# Fitting a minibinder to a HIT family protein

The starting design is a helical minibinder of 64 residues, modelled against a HIT family protein from an Ignavibacteria bacterium. All structures and changes in binding described here come from prediction, not measurement.

Target sequence: MSAKEKNFCGICESIELIGKNKHRFFVAELETGYIILGDRQYFRGYTVFLCKKHVTELHLLEKNFREKYFKELCFVSEAVYNCFLPHKLNYEILGNIYPHLHCHIFPRYPDDPGFKDPVWFKVSELAKSDKHIPGEDELQFLKNILLTELEKTKGIYIVNKVRF

Starting design: MSDELTPEQQELYEKAVEQIRKKYDGPLASWFIRIARRILRNPPNFDKDLFAKYAKKIYGIDID

Predicted starting complex, target first:
């Protein structure tokens, strides 16, 4: 049996691409996870924090790793908040499609369509359009501002970062 | 920290909002409206020059 067919995980695939320096949306590596921008930036600053460990649930992480994962998620949240200045961040740890632990971070603004709904309810159709895929210059800008705020975050340890 | 703008800053902010809404809507406009306010407030540790440079270069928005 092929390992890919039996063990396919879109999150592990993303992590593999990061290790090969082939993930277009990679921003930075922390001790417990990887920071990537979402490939469609309808929600400006949509960011995903991927867990390095292939586990499906928070409670399956070893205690010290789990505590650091949440601490690092807070560092990512500070950087996203300071870059994108939202009214509210939405954090979503779902995983029905890819159970490998990862957290979506969506900046939300009150005047936007469907602000009072969860992201995945109705507004996800707006976000799926290819017109929200950033071009290279825009993507470099988004990565630069997010990495800059990450580097200012007290207590953070950045293991690796995108090169411009 | 007080988030109030001076009258001069408020006038510049309103001009920036008008420019942004002529070009953009949705989350992109919402984001830049908040950036415009932040640039005008110029708080410590905010790199207003970086944000203003890219707002102009990529999005064609003049904020100062």
């Amino acid at each position: 049996m092929s390992a890919k067919e039996k063990n396919f995980c879109g999150i592990c695939e993303s992590i593999e691409l990061i290790g090969k320096n082939k993930h277009r949306f990679f921003v930075a590596e922390l001790e417990t996870g990887y920071i990537i921008l979402g490939d469609r930036q309808y929600f400006r600053g949509y960011t995903v924090f991927l867990c390095k460990k292939h586990v499906t649930e928070l409670h399956l992480l070893e205690k010290n790793f789990r505590e650091k994962y949440f601490k690092e998620l807070c560092f990512v949240s500070e950087a996203v908040y300071n870059c994108f200045l939202p009214h509210k961040l939405n954090y979503e740890i779902l995983g029905n499609i890819y159970p490998h632990l990862h957290c979506h971070i969506f900046p939300r603004y009150p005047d936007d369509p469907g602000f009072k709904d969860p992201v995945w309810f109705k507004v996800s159709e707006l976000a799926k359009s290819d017109k929200h895929i950033p071009g290279e210059d825009e993507l470099q800008f988004l990565k630069n501002i997010l990495l800059t705020e990450l580097e200012k975050t007290k207590g953070i340890y950045i293991v690796n970062k995108v090169r411009f | 920290m007080s988030d109030e703008l001076t009258p001069e800053q408020q006038e510049l902010y309103e001009k920036a909002v008008e420019q942004i809404r002529k070009k953009y809507d949705g989350p992109l406009a919402s984001w830049f409206i908040r950036i415009a306010r932040r640039i005008l407030r110029n708080p410590p540790n905010f790199d207003k020059d970086l944000f203003a440079k890219y707002a102009k270069k990529i999005y064609g928005i003049d904020i100062d």

The binder meets the target with its second and third helices. On helix 2, P27 and S30 lie by the target's Y109 and D112, W31 nestles among its R44, F84, F141, L142 and I145, and R34 and R38 rest on its L85. On helix 3, L50, F51, Y54, I58 and Y59 line the target helix bearing E138, F141 and I145.

Each candidate makes one or two replacements in the working design, the best binder so far, and is compared with it.

## 1. R34K and N45Y

Are R34K and N45Y together favourable or unfavourable for binding? Strongly unfavourable, the prediction says.

R34, on helix 2, hydrogen-bonds to the backbone of the target's L85 and lies against L85 and Y109. The backbone of loop residue N45 bonds to the target's K152. The candidate cannot be placed reliably. Lysine keeps the charge but lacks arginine's flat, hydrogen-bonding head, which may matter, though either replacement could be responsible.

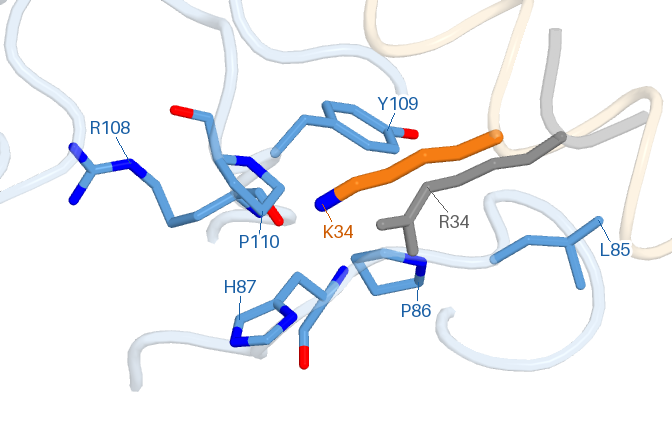
R34K laid onto the earlier design's pose near the target's L85 and Y109, with the old side chain gray, the new one orange and target residues blue. Here and below, any dashes link polar atoms that lie close in one sampled model; the text counts only contacts that most of the models share.

## 2. L50F

Is the L50F variant predicted to bind less well than the working design? Yes, weaker binding is predicted.

L50, on helix 3, leans on the target's I145. Phenylalanine is also hydrophobic, but with it the binder's placement becomes uncertain, leaving no contacts to explain the loss.

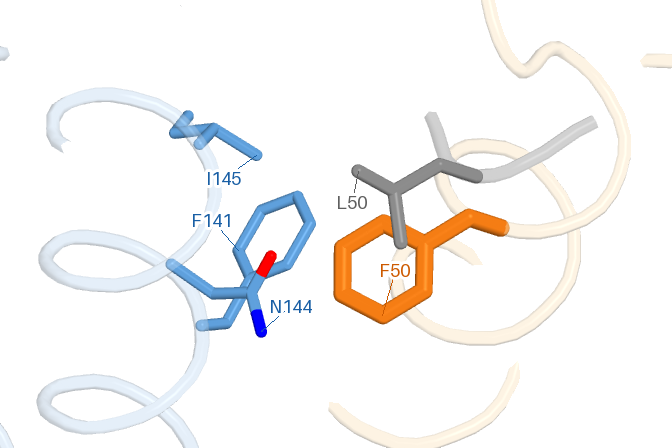
L50F beside the target's F141, N144 and I145.

## 3. I58K

Does predicted binding survive I58K intact? No, it weakens greatly.

I58, on helix 3, sits against the target's E138 and F141. Lysine might seem a good partner for the glutamate, yet no trustworthy arrangement emerges. A compact hydrophobic group beside F141 is probably worth more than a charge.

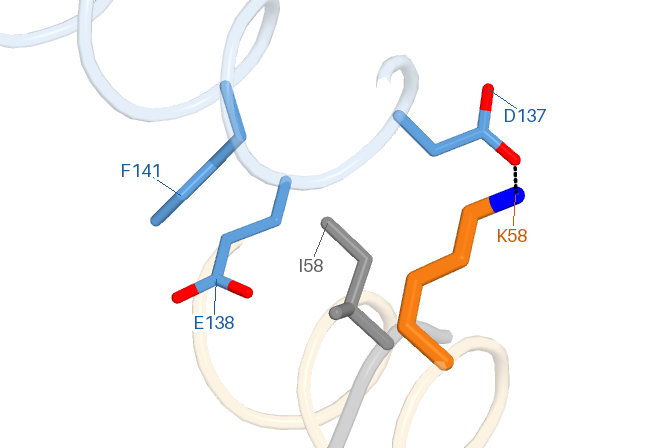
I58K with the target's D137, E138 and F141.

## 4. L28F

Is L28F favourable or unfavourable for binding? It is predicted to be unfavourable.

L28, on helix 2, only grazes the target's R44, whereas phenylalanine settles against it. Aromatic rings often pair well with arginine, so the contacts do not explain this result. More contact need not mean a better design.

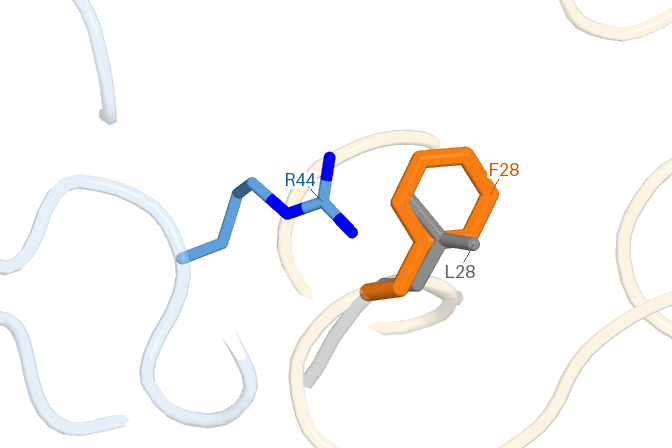
L28F next to the target's R44.

## 5. Y59N

Is the Y59N variant expected to bind less well than the working design? Yes, far weaker binding is predicted.

Y59, on helix 3, hydrogen-bonds to the target's E138 and covers both E138 and F141. With asparagine, the model finds no dependable way to seat the binder. Asparagine can form hydrogen bonds too, but is probably too small to stand in for the ring.

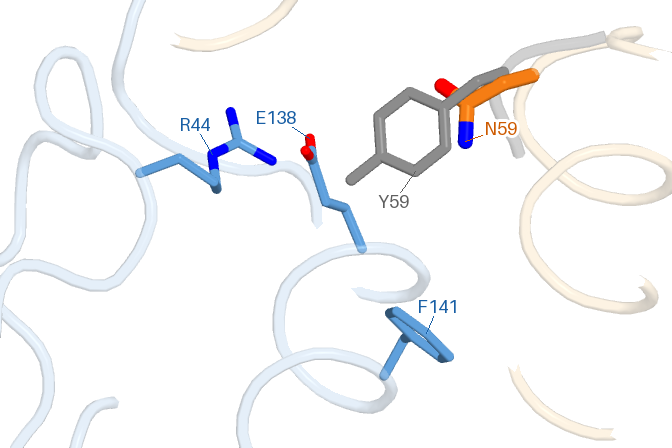
Y59N among the target's R44, E138 and F141.

## 6. F51Y

Does binding come through F51Y intact? Yes, and it is predicted to improve.

On helix 3, the ring meets the target's F141 and I145 both before and after. The added hydroxyl may suit a partly exposed edge, but it shows no new hydrogen bond, so the cause is uncertain. F51Y enters the working design.

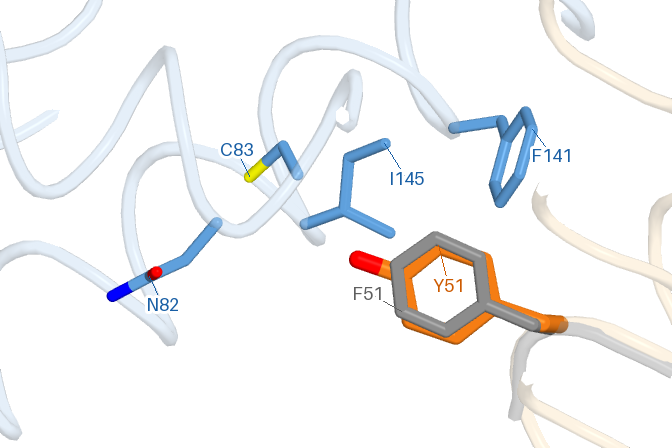
F51Y with the target's N82, C83, F141 and I145.

## 7. F32L

Does F32L help or hinder binding? In the prediction, it helps.

F32, on helix 2, just brushes the target's F141, and leucine makes no lasting contact. Elsewhere, binder P27 gains contact with the target's F43, L50 eases off its I145, and Y59 loses a hydrogen bond to its R44. The benefit may be indirect, with the smaller side chain letting the helices settle differently. F32L is carried forward alongside F51Y.

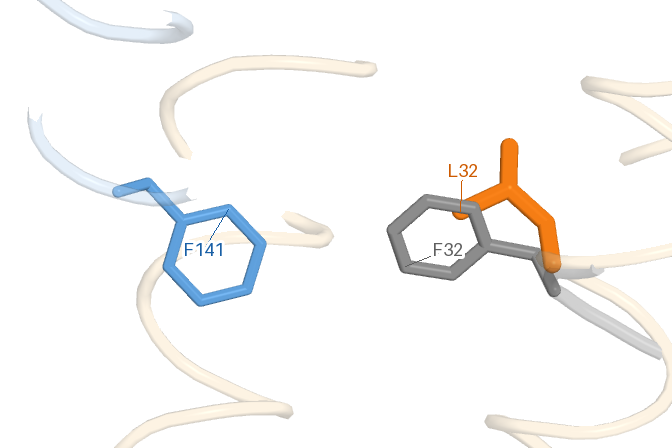
F32L near the target's F141.

## 8. I58N

Is weaker binding predicted for I58N? Yes, the prediction falls below the working design.

I58 now lies against the target's D137, E138 and F141, and asparagine hardly reaches any of them. Although similar in size, it is polar. Together with the lysine result, this suggests that the position needs hydrophobic packing despite its acidic neighbours.

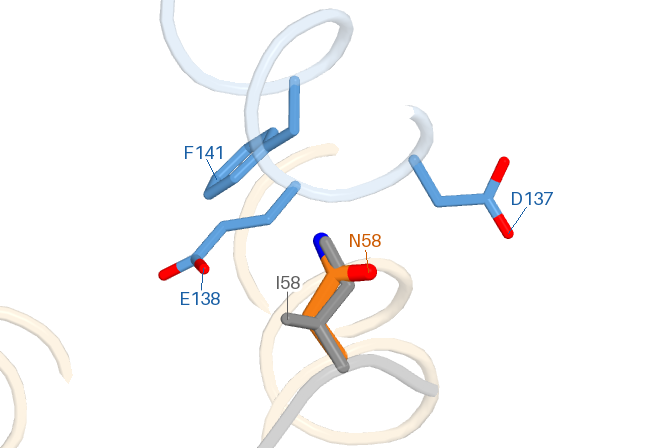
I58N facing the target's D137, E138 and F141.

## 9. R38S

Does binding survive R38S? Yes, it is predicted to stay about the same.

R38, on helix 2, rests on the target's L85, which the short serine only skims. That contact appears to contribute little. With no gain, the working design keeps arginine.

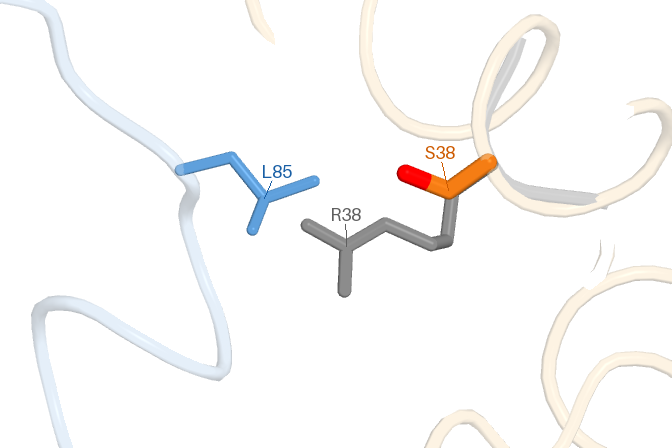
R38S beside the target's L85.

## 10. L28Y

Is L28Y favourable or unfavourable for binding? Neither; it looks neutral in the prediction.

L28 by now sits against the target's R44. Tyrosine keeps that contact, reaches the target's Y42 and H132, and hydrogen-bonds to H132. Binder Y59 regains its bond to the target's R44, while P27 loses the target's F43. Gains and losses may cancel, and the new bond could be why tyrosine is tolerated where phenylalanine was not. Leucine stays.

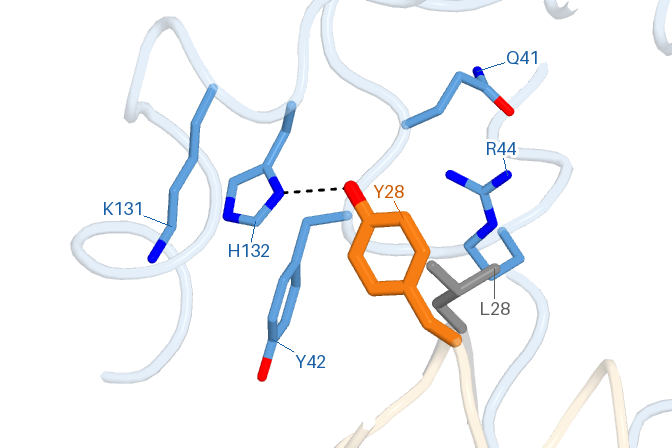
L28Y with the target's Y42, R44 and H132.

## 11. N45G

Is the N45G variant predicted to bind less well than the working design? No, comparable binding is expected.

This loop position bonds to the target's K152 through its backbone, and glycine does the same. The asparagine side chain therefore seems dispensable, though removing it gains nothing and N45 remains.

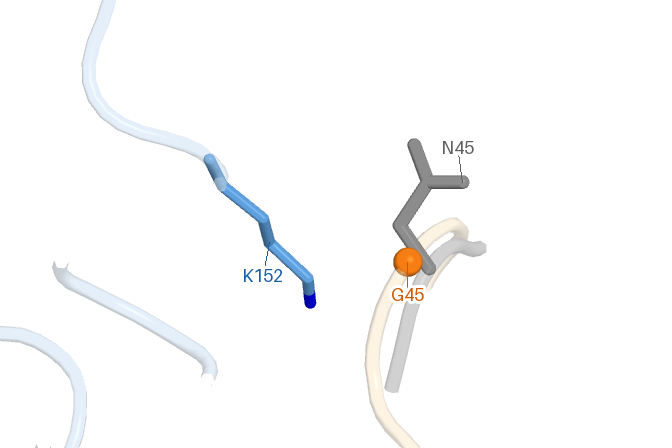
N45G near the target's K152.

## 12. R21K and I63P

Does modelled binding stay intact with R21K and I63P? No, it weakens.

R21, on helix 1, makes glancing contact with the target's D111, which lysine does not maintain. Position 63, in the binder's tail, has no persistent target contact either way. Binder W31 loses contact with the target's Y109, while Y59 gains the bond to its R44. A small rearrangement may be to blame, but the replacements cannot be judged separately.

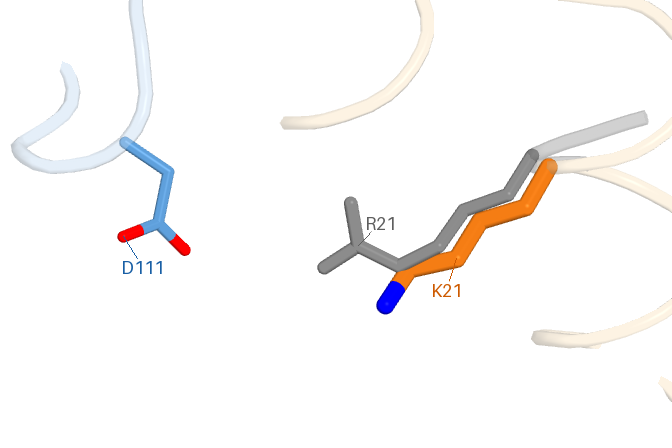
R21K near the target's D111.

## 13. Y59W

Is Y59W good or bad for binding? Neither, as far as the prediction shows.

Tryptophan gives up the hydrogen bond to the target's E138 but still covers E138 and F141, and binder L50 gains contact with that same F141. Set beside Y59N, this suggests that a large ring matters more than the bond. The working design retains tyrosine.

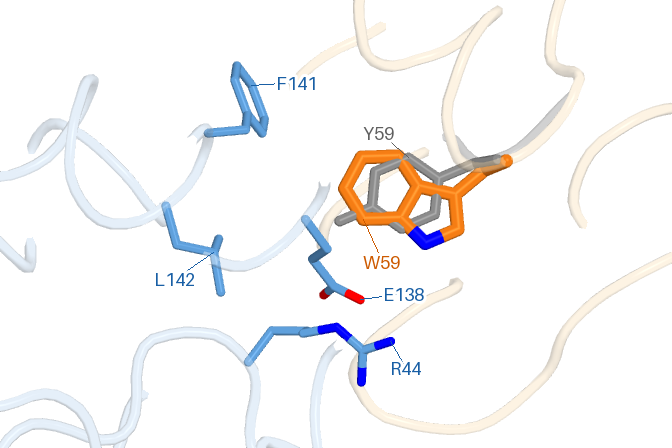
Y59W among the target's R44, E138, F141 and L142.

## 14. P27E and Y59F

Is a candidate with P27E and Y59F expected to bind less well? Yes, much weaker binding is predicted.

P27, on helix 2, fits against the target's Y42, F43, Y109 and D112, while Y59 bonds to its E138. The candidate has no reliable placement. Glutamate would bring negative charge near D112, and phenylalanine cannot make tyrosine's bond. Since Y59W tolerates losing that bond, P27E is the likelier cause, although it is not tested alone.

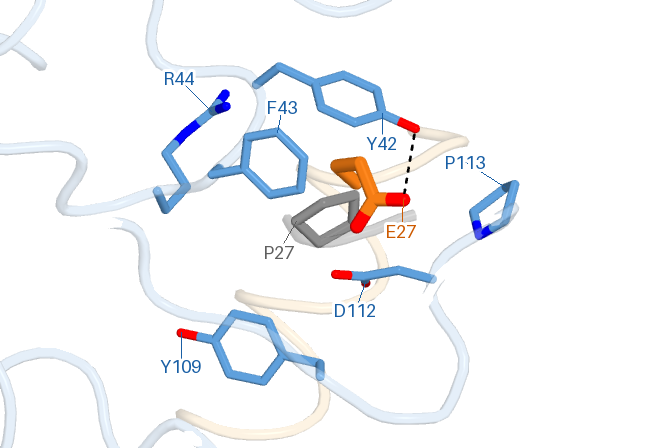
P27E with the target's Y42, F43, Y109 and D112.

## 15. P27T and S30D

Does binding withstand P27T and S30D? No, it is predicted to weaken sharply.

Threonine keeps contact with the target's Y109 and hydrogen-bonds to its D111, but leaves Y42, F43 and D112. One turn along helix 2, S30 touches the target's Y109 and bonds to its D112, whereas aspartate holds on to nothing, perhaps repelled by D112.

The binder shifts. Its I35 meets the target's F141 and I145, and its R38 forms a salt bridge with the target's E149, but W31 loses the target's Y109, L142 and I145. The new contacts apparently cannot make up for unseating the tryptophan. Either replacement could drive the move.

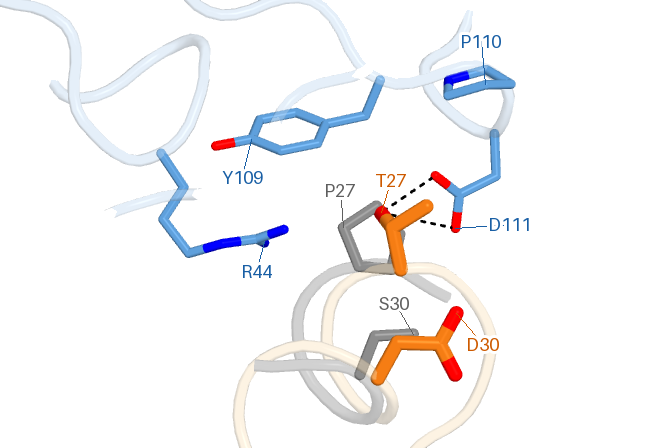
P27T and S30D with the target's R44, Y109, P110 and D111, the old binder laid onto the new pose.

## 16. L50Y and Y54M

Are L50Y and Y54M together favourable or unfavourable for binding? Favourable, according to the prediction.

On helix 3, L50 now only brushes the target's N144 and I145. Tyrosine lies against both, reaches the target's F141 and hydrogen-bonds to N144. Methionine keeps the contact that Y54 makes with the target's F141.

The hydroxyl's bond may distinguish this candidate from L50F, or flexible methionine may make room for the ring, so the credit belongs to the pair. Both join the working design.

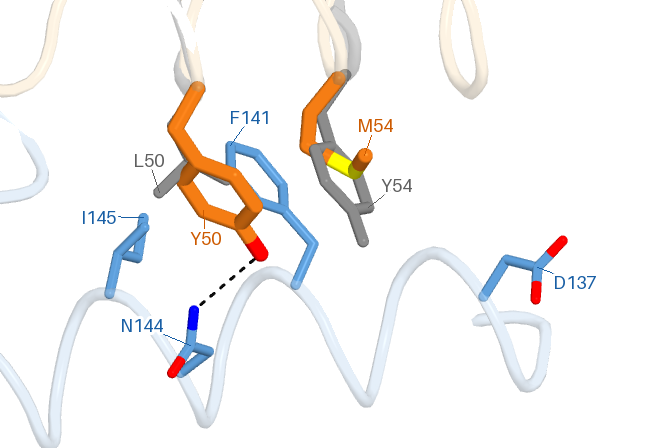
L50Y and Y54M along the target's D137, F141, N144 and I145.

## 17. L28D and N45Y

Is weaker binding expected from L28D with N45Y? Yes, a large loss is predicted.

Aspartate turns leucine's contact with the target's R44 into a salt bridge, and Y45 keeps the backbone bond to the target's K152. Binder Y59 also gains a bond to R44. However, P27 loses the target's F43 and Y109, and W31 loses its bond to the backbone of the target's C83.

The salt bridge may pull helix 2 out of position. Yet N45Y appears in both this candidate and the first, each predicted to be much worse, so it remains a suspect.

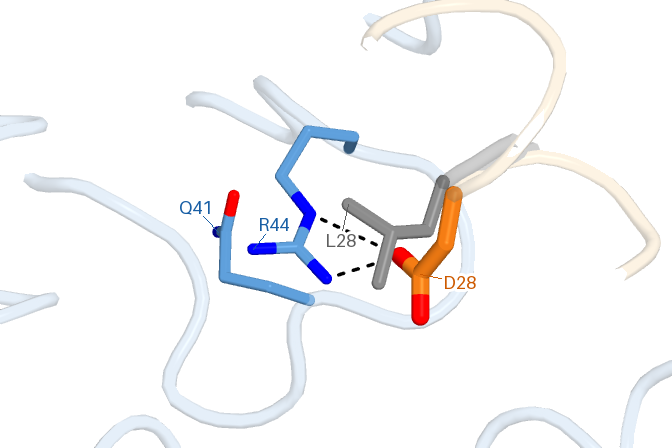
L28D beside the target's Q41 and R44.

## The resulting design

The best design is candidate 16, carrying F32L, L50Y, F51Y and Y54M. It is predicted to bind far better than the starting design, with a confidently modelled interface.

Final sequence: MSDELTPEQQELYEKAVEQIRKKYDGPLASWLIRIARRILRNPPNFDKDYYAKMAKKIYGIDID

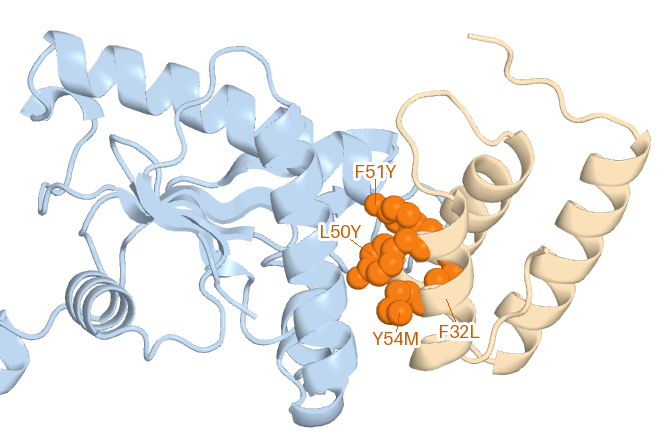
The whole final complex, with the target pale blue, the binder pale orange and side chains that differ from the start as orange spheres.

## What this target wants

On helix 2, the predictions favour keeping W31 in the largely hydrophobic patch around the target's F84, F141, L142 and I145. They also favour compact P27 and S30 by the target's Y109 and D112, and R34 at its L85 backbone. This support is indirect: W31 is never replaced, and the others change only in pairs. Leucine is preferred to phenylalanine at binder position 32, while positions 38 and 45 tolerate small residues.

On helix 3, the predictions favour covering the target's F141 and I145. That means tyrosine at 51, tyrosine at 50 paired with methionine at 54, hydrophobic isoleucine at 58, and tyrosine or tryptophan at 59.

They disfavour lysine or asparagine at 58, asparagine at 59, and phenylalanine at 28 or 50. Acidic residues at 27, 28 or 30 and tyrosine at 45 also call for caution, though they appear only in pairs. Above all, the predictions favour preserving how P27 and W31 sit over adding a salt bridge elsewhere.